Engineer: The binder covers a surface of helices and loops on a bacterial transposase, centered on a short turn between two helices. It is an antibody Fv.

Target: MSIRYSQDFKDSLVKLHQEGRSLKSLAEEFGPSKDSIAIWVKQATPVMIQGRSKTFKDVKQLDKRLAILEEENEILSRIA

Starting design: VH: EVQLVESGGGLVQPGGSLRLSCAASGFTFSDYAMSWVRQAPGKGLEWVSVILEDDIINYADSVKGRFTISRHNSKNTLYLQMNSLRAEDTAVYYCARRDDHIDVWGQGTTVTVSS VL: DIVMTQSPSFLSASVGDRVTITCRASQGIRKYSLAWYQQKPGKAPKLLIYAADKLQSGVPSRFSGSGSGTEFTLTISSLQPEDFATYYCQQNYDFYRLTFGQGTKLEIK

Predicted starting complex, target first:
Amino acid sequence: MSIRYSQDFKDSLVKLHQEGRSLKSLAEEFGPSKDSIAIWVKQATPVMIQGRSKTFKDVKQLDKRLAILEEENEILSRIA
Amino acid sequence: EVQLVESGGGLVQPGGSLRLSCAASGFTFSDYAMSWVRQAPGKGLEWVSVILEDDIINYADSVKGRFTISRHNSKNTLYLQMNSLRAEDTAVYYCARRDDHIDVWGQGTTVTVSS
Amino acid sequence: DIVMTQSPSFLSASVGDRVTITCRASQGIRKYSLAWYQQKPGKAPKLLIYAADKLQSGVPSRFSGSGSGTEFTLTISSLQPEDFATYYCQQNYDFYRLTFGQGTKLEIK
Repeated sequence: MSIRYSQDFKDSLVKLHQEGRSLKSLAEEFGPSKDSIAIWVKQATPVMIQGRSKTFKDVKQLDKRLAILEEENEILSRIA
Repeated sequence: EVQLVESGGGLVQPGGSLRLSCAASGFTFSDYAMSWVRQAPGKGLEWVSVILEDDIINYADSVKGRFTISRHNSKNTLYLQMNSLRAEDTAVYYCARRDDHIDVWGQGTTVTVSS
Repeated sequence: DIVMTQSPSFLSASVGDRVTITCRASQGIRKYSLAWYQQKPGKAPKLLIYAADKLQSGVPSRFSGSGSGTEFTLTISSLQPEDFATYYCQQNYDFYRLTFGQGTKLEIK
């Protein structure tokens, strides 16, 4: 069976979740995995992205790494 | 047979820190969102925080920036790190399992913030 | 936040009485986003009613819920001695920011 979900179906599950349904209960009732529904929730909601502790840590780490790489690149161009 | 057991409460001075733990048993811990709910003496219930799997977390405004919820799925344990504690944080703290609604509560652990 | 307001805040009644507790939401919410909890002194809350009108397993049939939109009720058809407790409504229409009503304390007359 091909598992292909329309955007309308995904949007409906995201709305049900936002309005009180757990990822677990939606997966049990409608079929997509909890992980799939979680991805669709993340894609639909900027507030959810800000609420993720991993996402905040990832952005902060990326900013720090970018600053380090920019400094290293400046040093390497002086040496070269 | 589903159980949630909180620990780590105690007496602490304002500005101090505590870490609460909640040991879960009798269910697949990683399948559930988890929450903390608190109740100040003589007052009603106040939701504090939720954590889905590690990807999604939210907090009540009154604790945001001071409290950190986390979980360790292989140890079946939920945590609440509480920093910069204030007198108004004095409460019984309940660990809560969340399906659509909170369907299982622990018995609570008492936090008292007092000089 | 969605503010949940219960009335009355305090209710005195006798064993055998029929009582009704009302919960009003500050905006319309779905029925499945409304729950009722019972809490006895010194104890954790217990889920009574979910989805506004569905009994949780193990809850006596004298408890019932109804309502939609902004107004919901919990009814106890014939009070028993063990029903004297505090009752809370709770919304999860914002899944990531629950709110509870202020509670209704039901005492024996």

Analyst: Binder residues take H: or L: for the heavy or light chain, and target residues have no prefix. Numbering is sequential along each chain. At the start, the light chain surrounds E19 and G20, while H:D99 and H:D100 engage the stretch from R21 to S25. All structures and outcomes here are computed predictions, untested by experiment.

Engineer: The reference is the best design so far, initially the starting one. Is the mutant with H:I57D, L:R30K and L:N92T worth pursuing for binding?

Analyst: No, it is predicted to bind worse. In the reference, L:R30 forms a salt bridge with E19, L:N92 hydrogen-bonds to the G20 backbone, and H:I57 has no stable contact. The mutant cannot be placed reliably, so the cause is unclear.

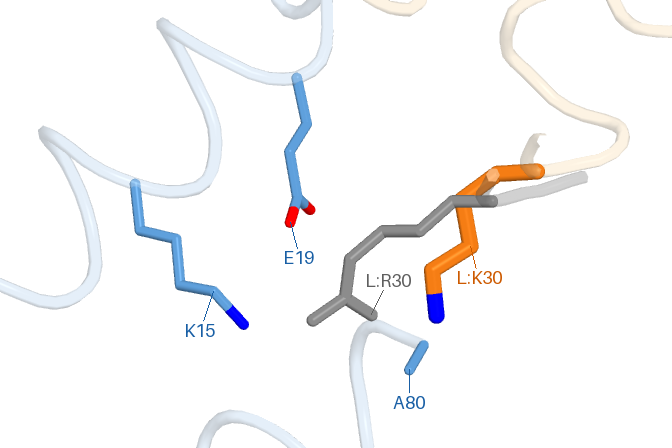
L:R30K with K15 and E19, showing the old side chain in gray, the new in orange and target residues in blue. Throughout, dashed lines are the polar contacts of just the one model drawn; the discussion ignores those that don't recur across predictions.

Engineer: Is binding worse or better with L:R30K alone?

Analyst: Neither; predicted binding is about unchanged, and the reference stays. Lysine only grazes E19, and L:N92 stops packing against G20. The lost salt bridge appears dispensable here.

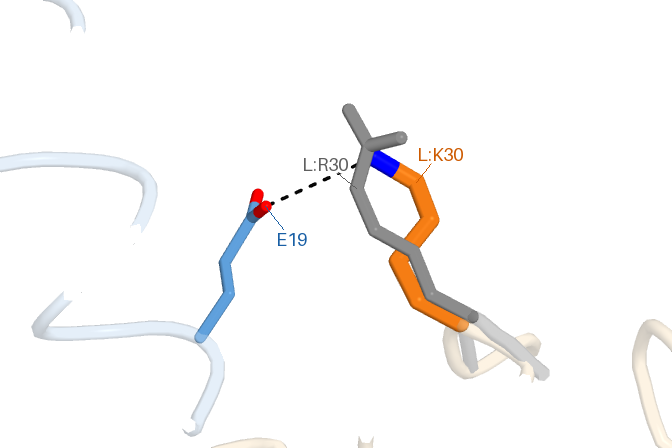
L:R30K with target residue E19.

Engineer: Claim: the mutant with H:D54Y, H:D55E and L:Y32F binds about as well as the reference. True or false?

Analyst: False; it is predicted to bind better and becomes the reference. Where H:D54 has no stable contact, tyrosine hydrogen-bonds to H17 and lies against H17, L23, A38, V41 and K42. H:55 stays unengaged. L:F32 gives up a hydrogen bond to E19 but rests against L16, E19 and R21. Meanwhile, H:L52 leaves L23 and L:Y96 leaves H17. Burying more nonpolar surface may help, but no single mutation can take the credit.

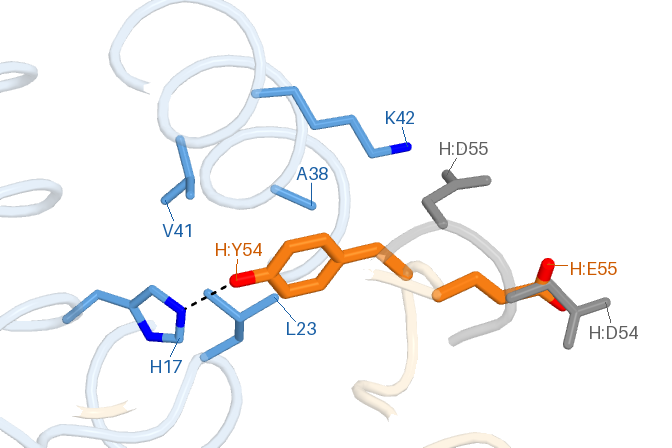
H:D54Y and H:D55E with H17, L23, A38, V41 and K42.

Engineer: Does the mutant with L:S33V, L:Y93W and L:D94E bind less or more avidly than the reference?

Analyst: Less avidly, by prediction. Valine lacks the hydroxyl of L:S33 and loses its hydrogen bond to the E19 backbone. L:W93 merely brushes Q18 and E19, where tyrosine packs against E19, and L:94 remains marginal. Nearby contacts also shift, especially around H17. A looser hold on E19 is a plausible cause.

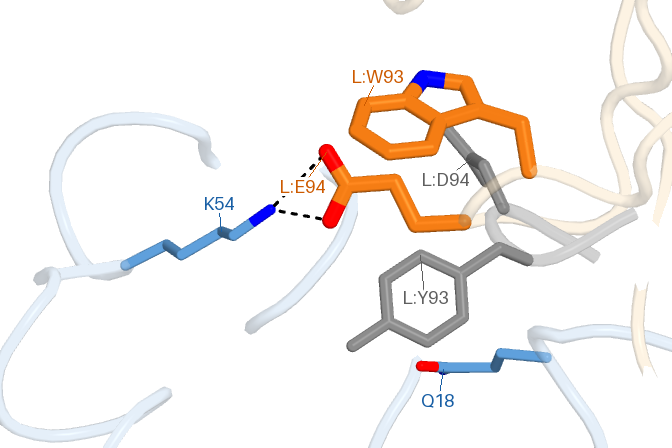
L:Y93W and L:D94E with Q18 and K54.

Engineer: Is binding preserved, improved or reduced following L:S33N?

Analyst: Reduced, in the prediction. Asparagine keeps the hydrogen bond to the E19 backbone, but neighboring L:F32 trades L16 and E19 for G20. The site may need a donor as small as serine.

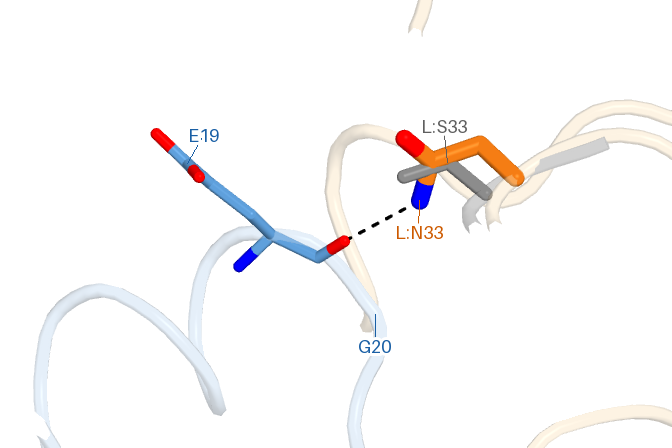
L:S33N with E19 and G20.

Engineer: Would the mutant with H:Y32W, H:Y54Q and H:I56F bind better or worse than the reference?

Analyst: Far worse, as modelled. In the reference, H:Y32 leans on K24, H:Y54 spans the patch around L23 and A38, and H:I56 has no lasting contact. No dependable binding mode emerges for the mutant, so the three effects cannot be separated.

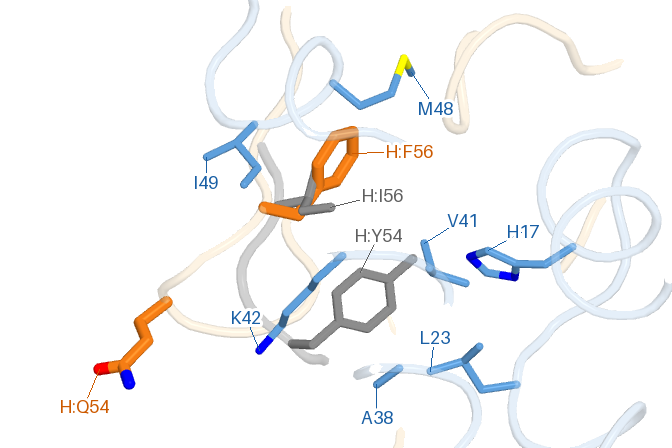
H:Y54Q and H:I56F with target residues including H17, L23, A38 and K42.

Engineer: Is H:Y54N worth pursuing?

Analyst: Not for binding, which is predicted to be about unchanged, so tyrosine stays. Asparagine keeps only the A38 contact, while L:Y96 regains its packing and hydrogen bond with H17. That may compensate, and it suggests the large ring is not essential.

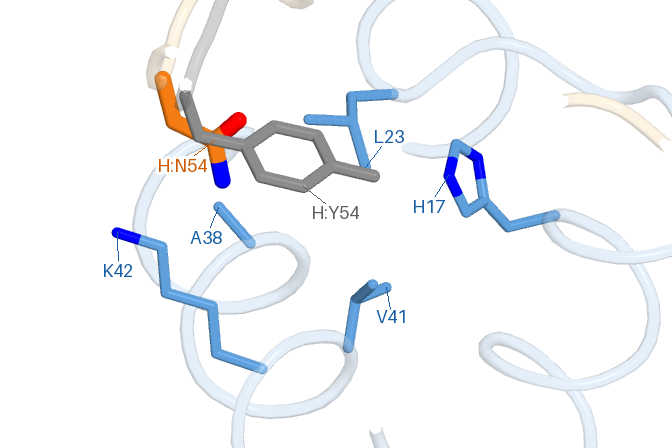
H:Y54N with H17, L23, A38, V41 and K42.

Engineer: Is binding worse or better with L:Y93L?

Analyst: Worse, by prediction. Leucine loses the tyrosine's packing against E19, and the hydrogen bond from L:S33 to that residue's backbone also disappears. The ring may help seat E19 against the light chain.

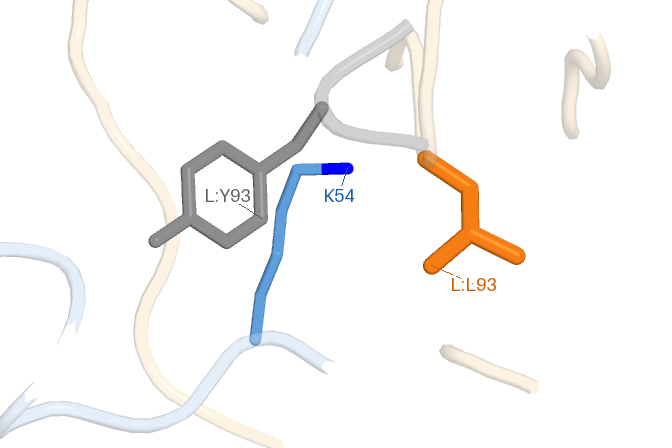
L:Y93L with target residue K54.

Engineer: Claim: the mutant with H:D31E, H:E53D and H:D100Y and the reference bind about equally. True or false?

Analyst: False; the mutant is predicted to bind far worse, and its placement is uncertain. In the reference, H:D31 pairs with K34 and H:E53 touches L23. H:D100 forms a salt bridge with R21 and hydrogen bonds with S22 and S25. A bulky, neutral tyrosine probably cannot replace that carboxylate, although the other mutations may contribute.

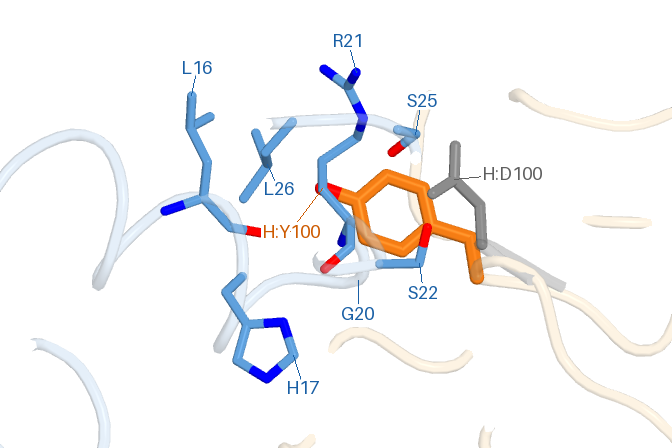
H:D100Y with target residues including R21, S22 and S25.

Engineer: Does the mutant with H:I56W, L:R30K and L:N92T bind less or more avidly?

Analyst: More avidly, as computed, and it becomes the reference. Tryptophan reaches K42 and T45, where isoleucine has no firm contact. L:K30 retains the E19 salt bridge, while L:T92 loses the hydrogen bond to G20. H:E53 gains one to the L23 backbone, and L:F32 and L:F95 shed some packing.

A broad ring against the lysine's hydrocarbon stem could explain the gain, though it is not isolated. The same light-chain mutations appear in the first mutant, which casts suspicion on H:I57D there, albeit in a different background.

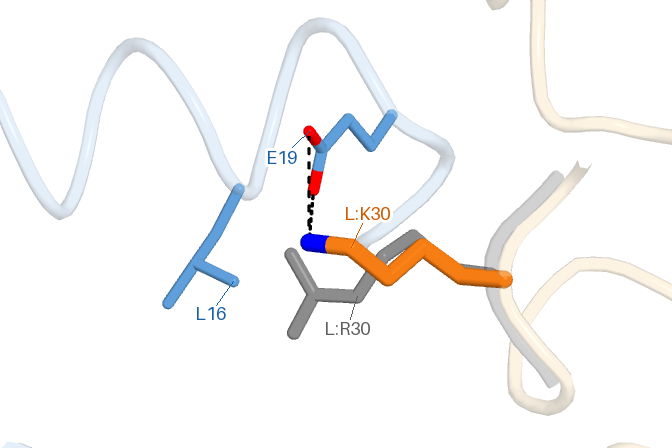
L:R30K with L16 and E19.

Engineer: Is binding preserved, improved or reduced following H:Y54R, H:D99S and L:Y93F?

Analyst: Greatly reduced, in the prediction, with no trustworthy arrangement of the complex. At stake are the H:Y54 patch, the hydrogen bond from H:D99 to S22, and the packing of L:Y93 against E19. Adding a positive charge and removing a negative one may suit this lysine-rich surface poorly.

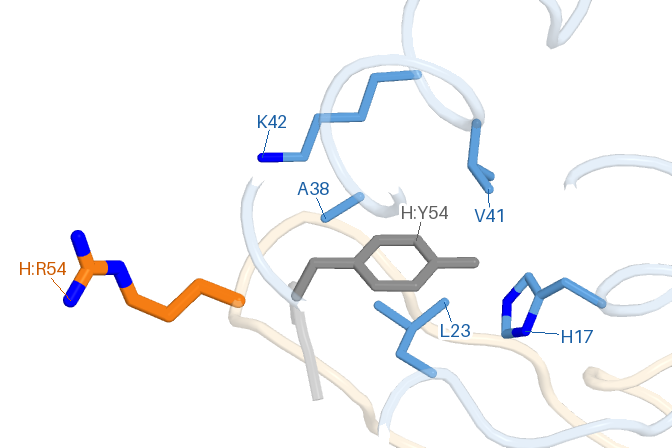
H:Y54R with H17, L23, A38, V41 and K42.

Engineer: Would L:Y96L bind better or worse than the reference?

Analyst: Better, as modelled, so it is carried forward. Neither tyrosine nor leucine holds a stable target contact in this background, and H:E53 loses its hydrogen bond to L23. The contacts do not explain the gain.

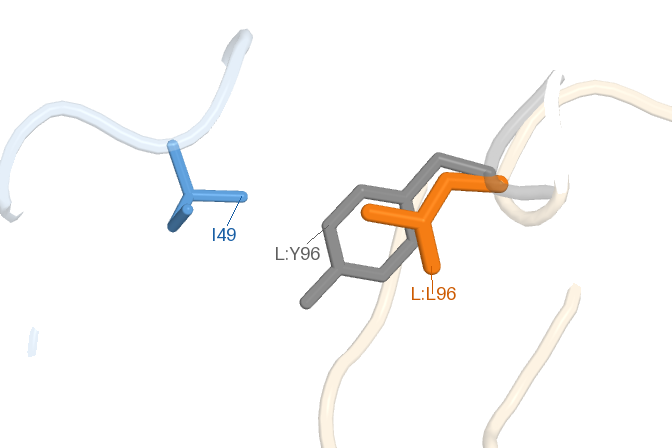
L:Y96L with target residue I49.

Engineer: Is L:F95G worth pursuing for binding?

Analyst: No, it is expected to bind far worse. Glycine keeps the backbone hydrogen bond with Q18 but loses the ring's packing against H17 and Q18, and H:Y54 comes away from A38. The backbone bond alone seems insufficient, and glycine may also loosen the loop.

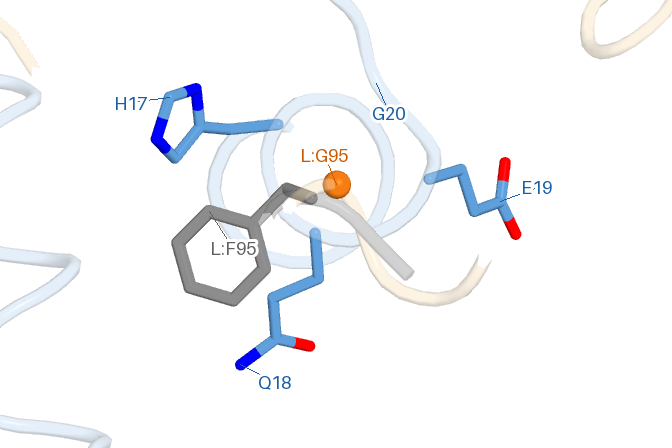
L:F95G with H17, Q18, E19 and G20.

Engineer: Is binding worse or better with H:Y32F, L:F32I and L:F95P?

Analyst: Far worse, by prediction. H:F32 still meets K24, and L:I32 still meets R21. L:P95 touches Q18 but loses both the H17 contact and the backbone hydrogen bond. Proline has no amide hydrogen to donate and constrains the backbone, making it the likeliest cause, though it is not tested alone.

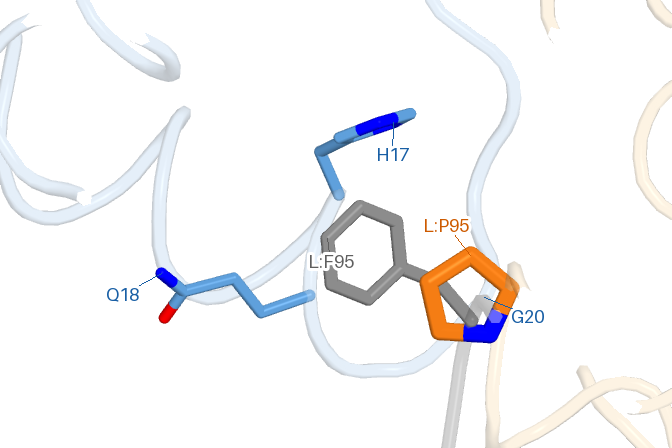
L:F95P with H17, Q18 and G20.

Engineer: Claim: with H:Y54R alone, binding about equals that of the reference. True or false?

Analyst: False; predicted binding is far worse. Tyrosine contacts H17, L23, A38 and K42, whereas the arginine mutant finds no reliable fit. Since asparagine is tolerated in an earlier background, losing the ring is probably not the whole reason. A long, positive side chain near K42 may be the problem, and it could also account for the triple mutant containing H:Y54R.

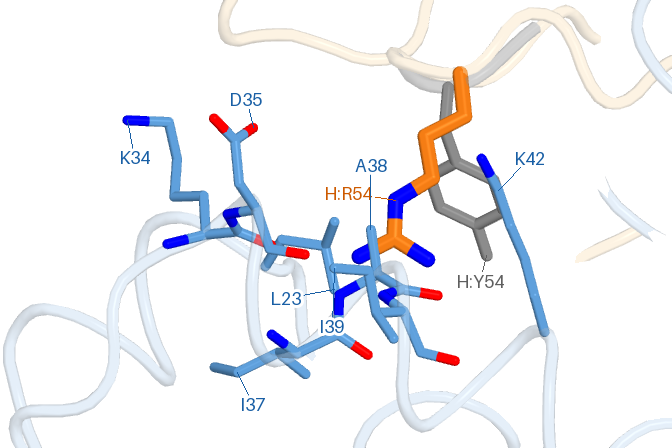
H:Y54R with target residues including L23, K34, A38 and K42.

Engineer: Does the mutant with H:W56I, L:K30R and L:Y93K bind less or more avidly than the reference?

Analyst: Much less avidly, as computed. H:I56 loses K42 and only skims T45. L:R30 keeps the E19 salt bridge, and L:K93 replaces ring packing with another. L:T92 gains a backbone hydrogen bond with G20, while H:D31 loses packing against K34. The new polar contacts apparently cannot make up for the missing rings, though each mutation's share is unknown.

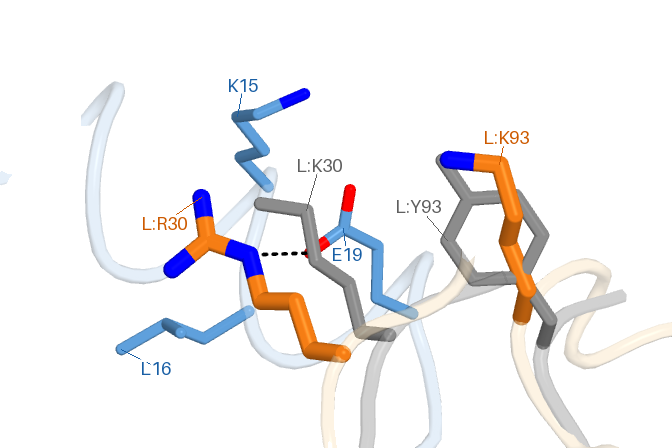
L:K30R and L:Y93K with K15, L16 and E19.

Engineer: Which design is best overall?

Analyst: The one carrying H:D54Y, H:D55E, H:I56W, L:R30K, L:Y32F, L:N92T and L:Y96L. It is predicted to bind far better than the start, with moderate confidence in its interface.

Final design: VH: EVQLVESGGGLVQPGGSLRLSCAASGFTFSDYAMSWVRQAPGKGLEWVSVILEYEWINYADSVKGRFTISRHNSKNTLYLQMNSLRAEDTAVYYCARRDDHIDVWGQGTTVTVSS VL: DIVMTQSPSFLSASVGDRVTITCRASQGIKKFSLAWYQQKPGKAPKLLIYAADKLQSGVPSRFSGSGSGTEFTLTISSLQPEDFATYYCQQTYDFLRLTFGQGTKLEIK

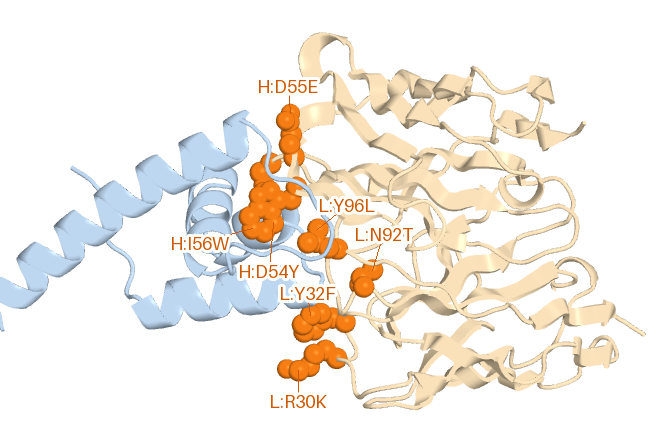
The final complex, with the target in pale blue, the binder in pale orange and side chains that differ from the start as orange spheres.

Engineer: What does this target want from a binder?

Analyst: The predictions favor close packing around H17, Q18 and E19, with aromatic rings at L:95 and L:93 and a small hydrogen-bond donor, serine, at L:33. Single mutations support each of these. L:30 accepts either arginine or lysine, and L:96 does better with leucine than tyrosine for reasons the contacts leave open.

On the heavy chain, they favor a neutral residue at H:54, tyrosine or asparagine. They also lean toward tryptophan at H:56 against K42 and T45, and toward keeping the aspartates at H:31, H:99 and H:100 facing K34, S22 and R21, although that evidence comes from combined mutations.

They argue against arginine at H:54, a larger side chain at L:33, glycine or proline at L:95, and giving up the ring at L:93, even in exchange for a salt bridge.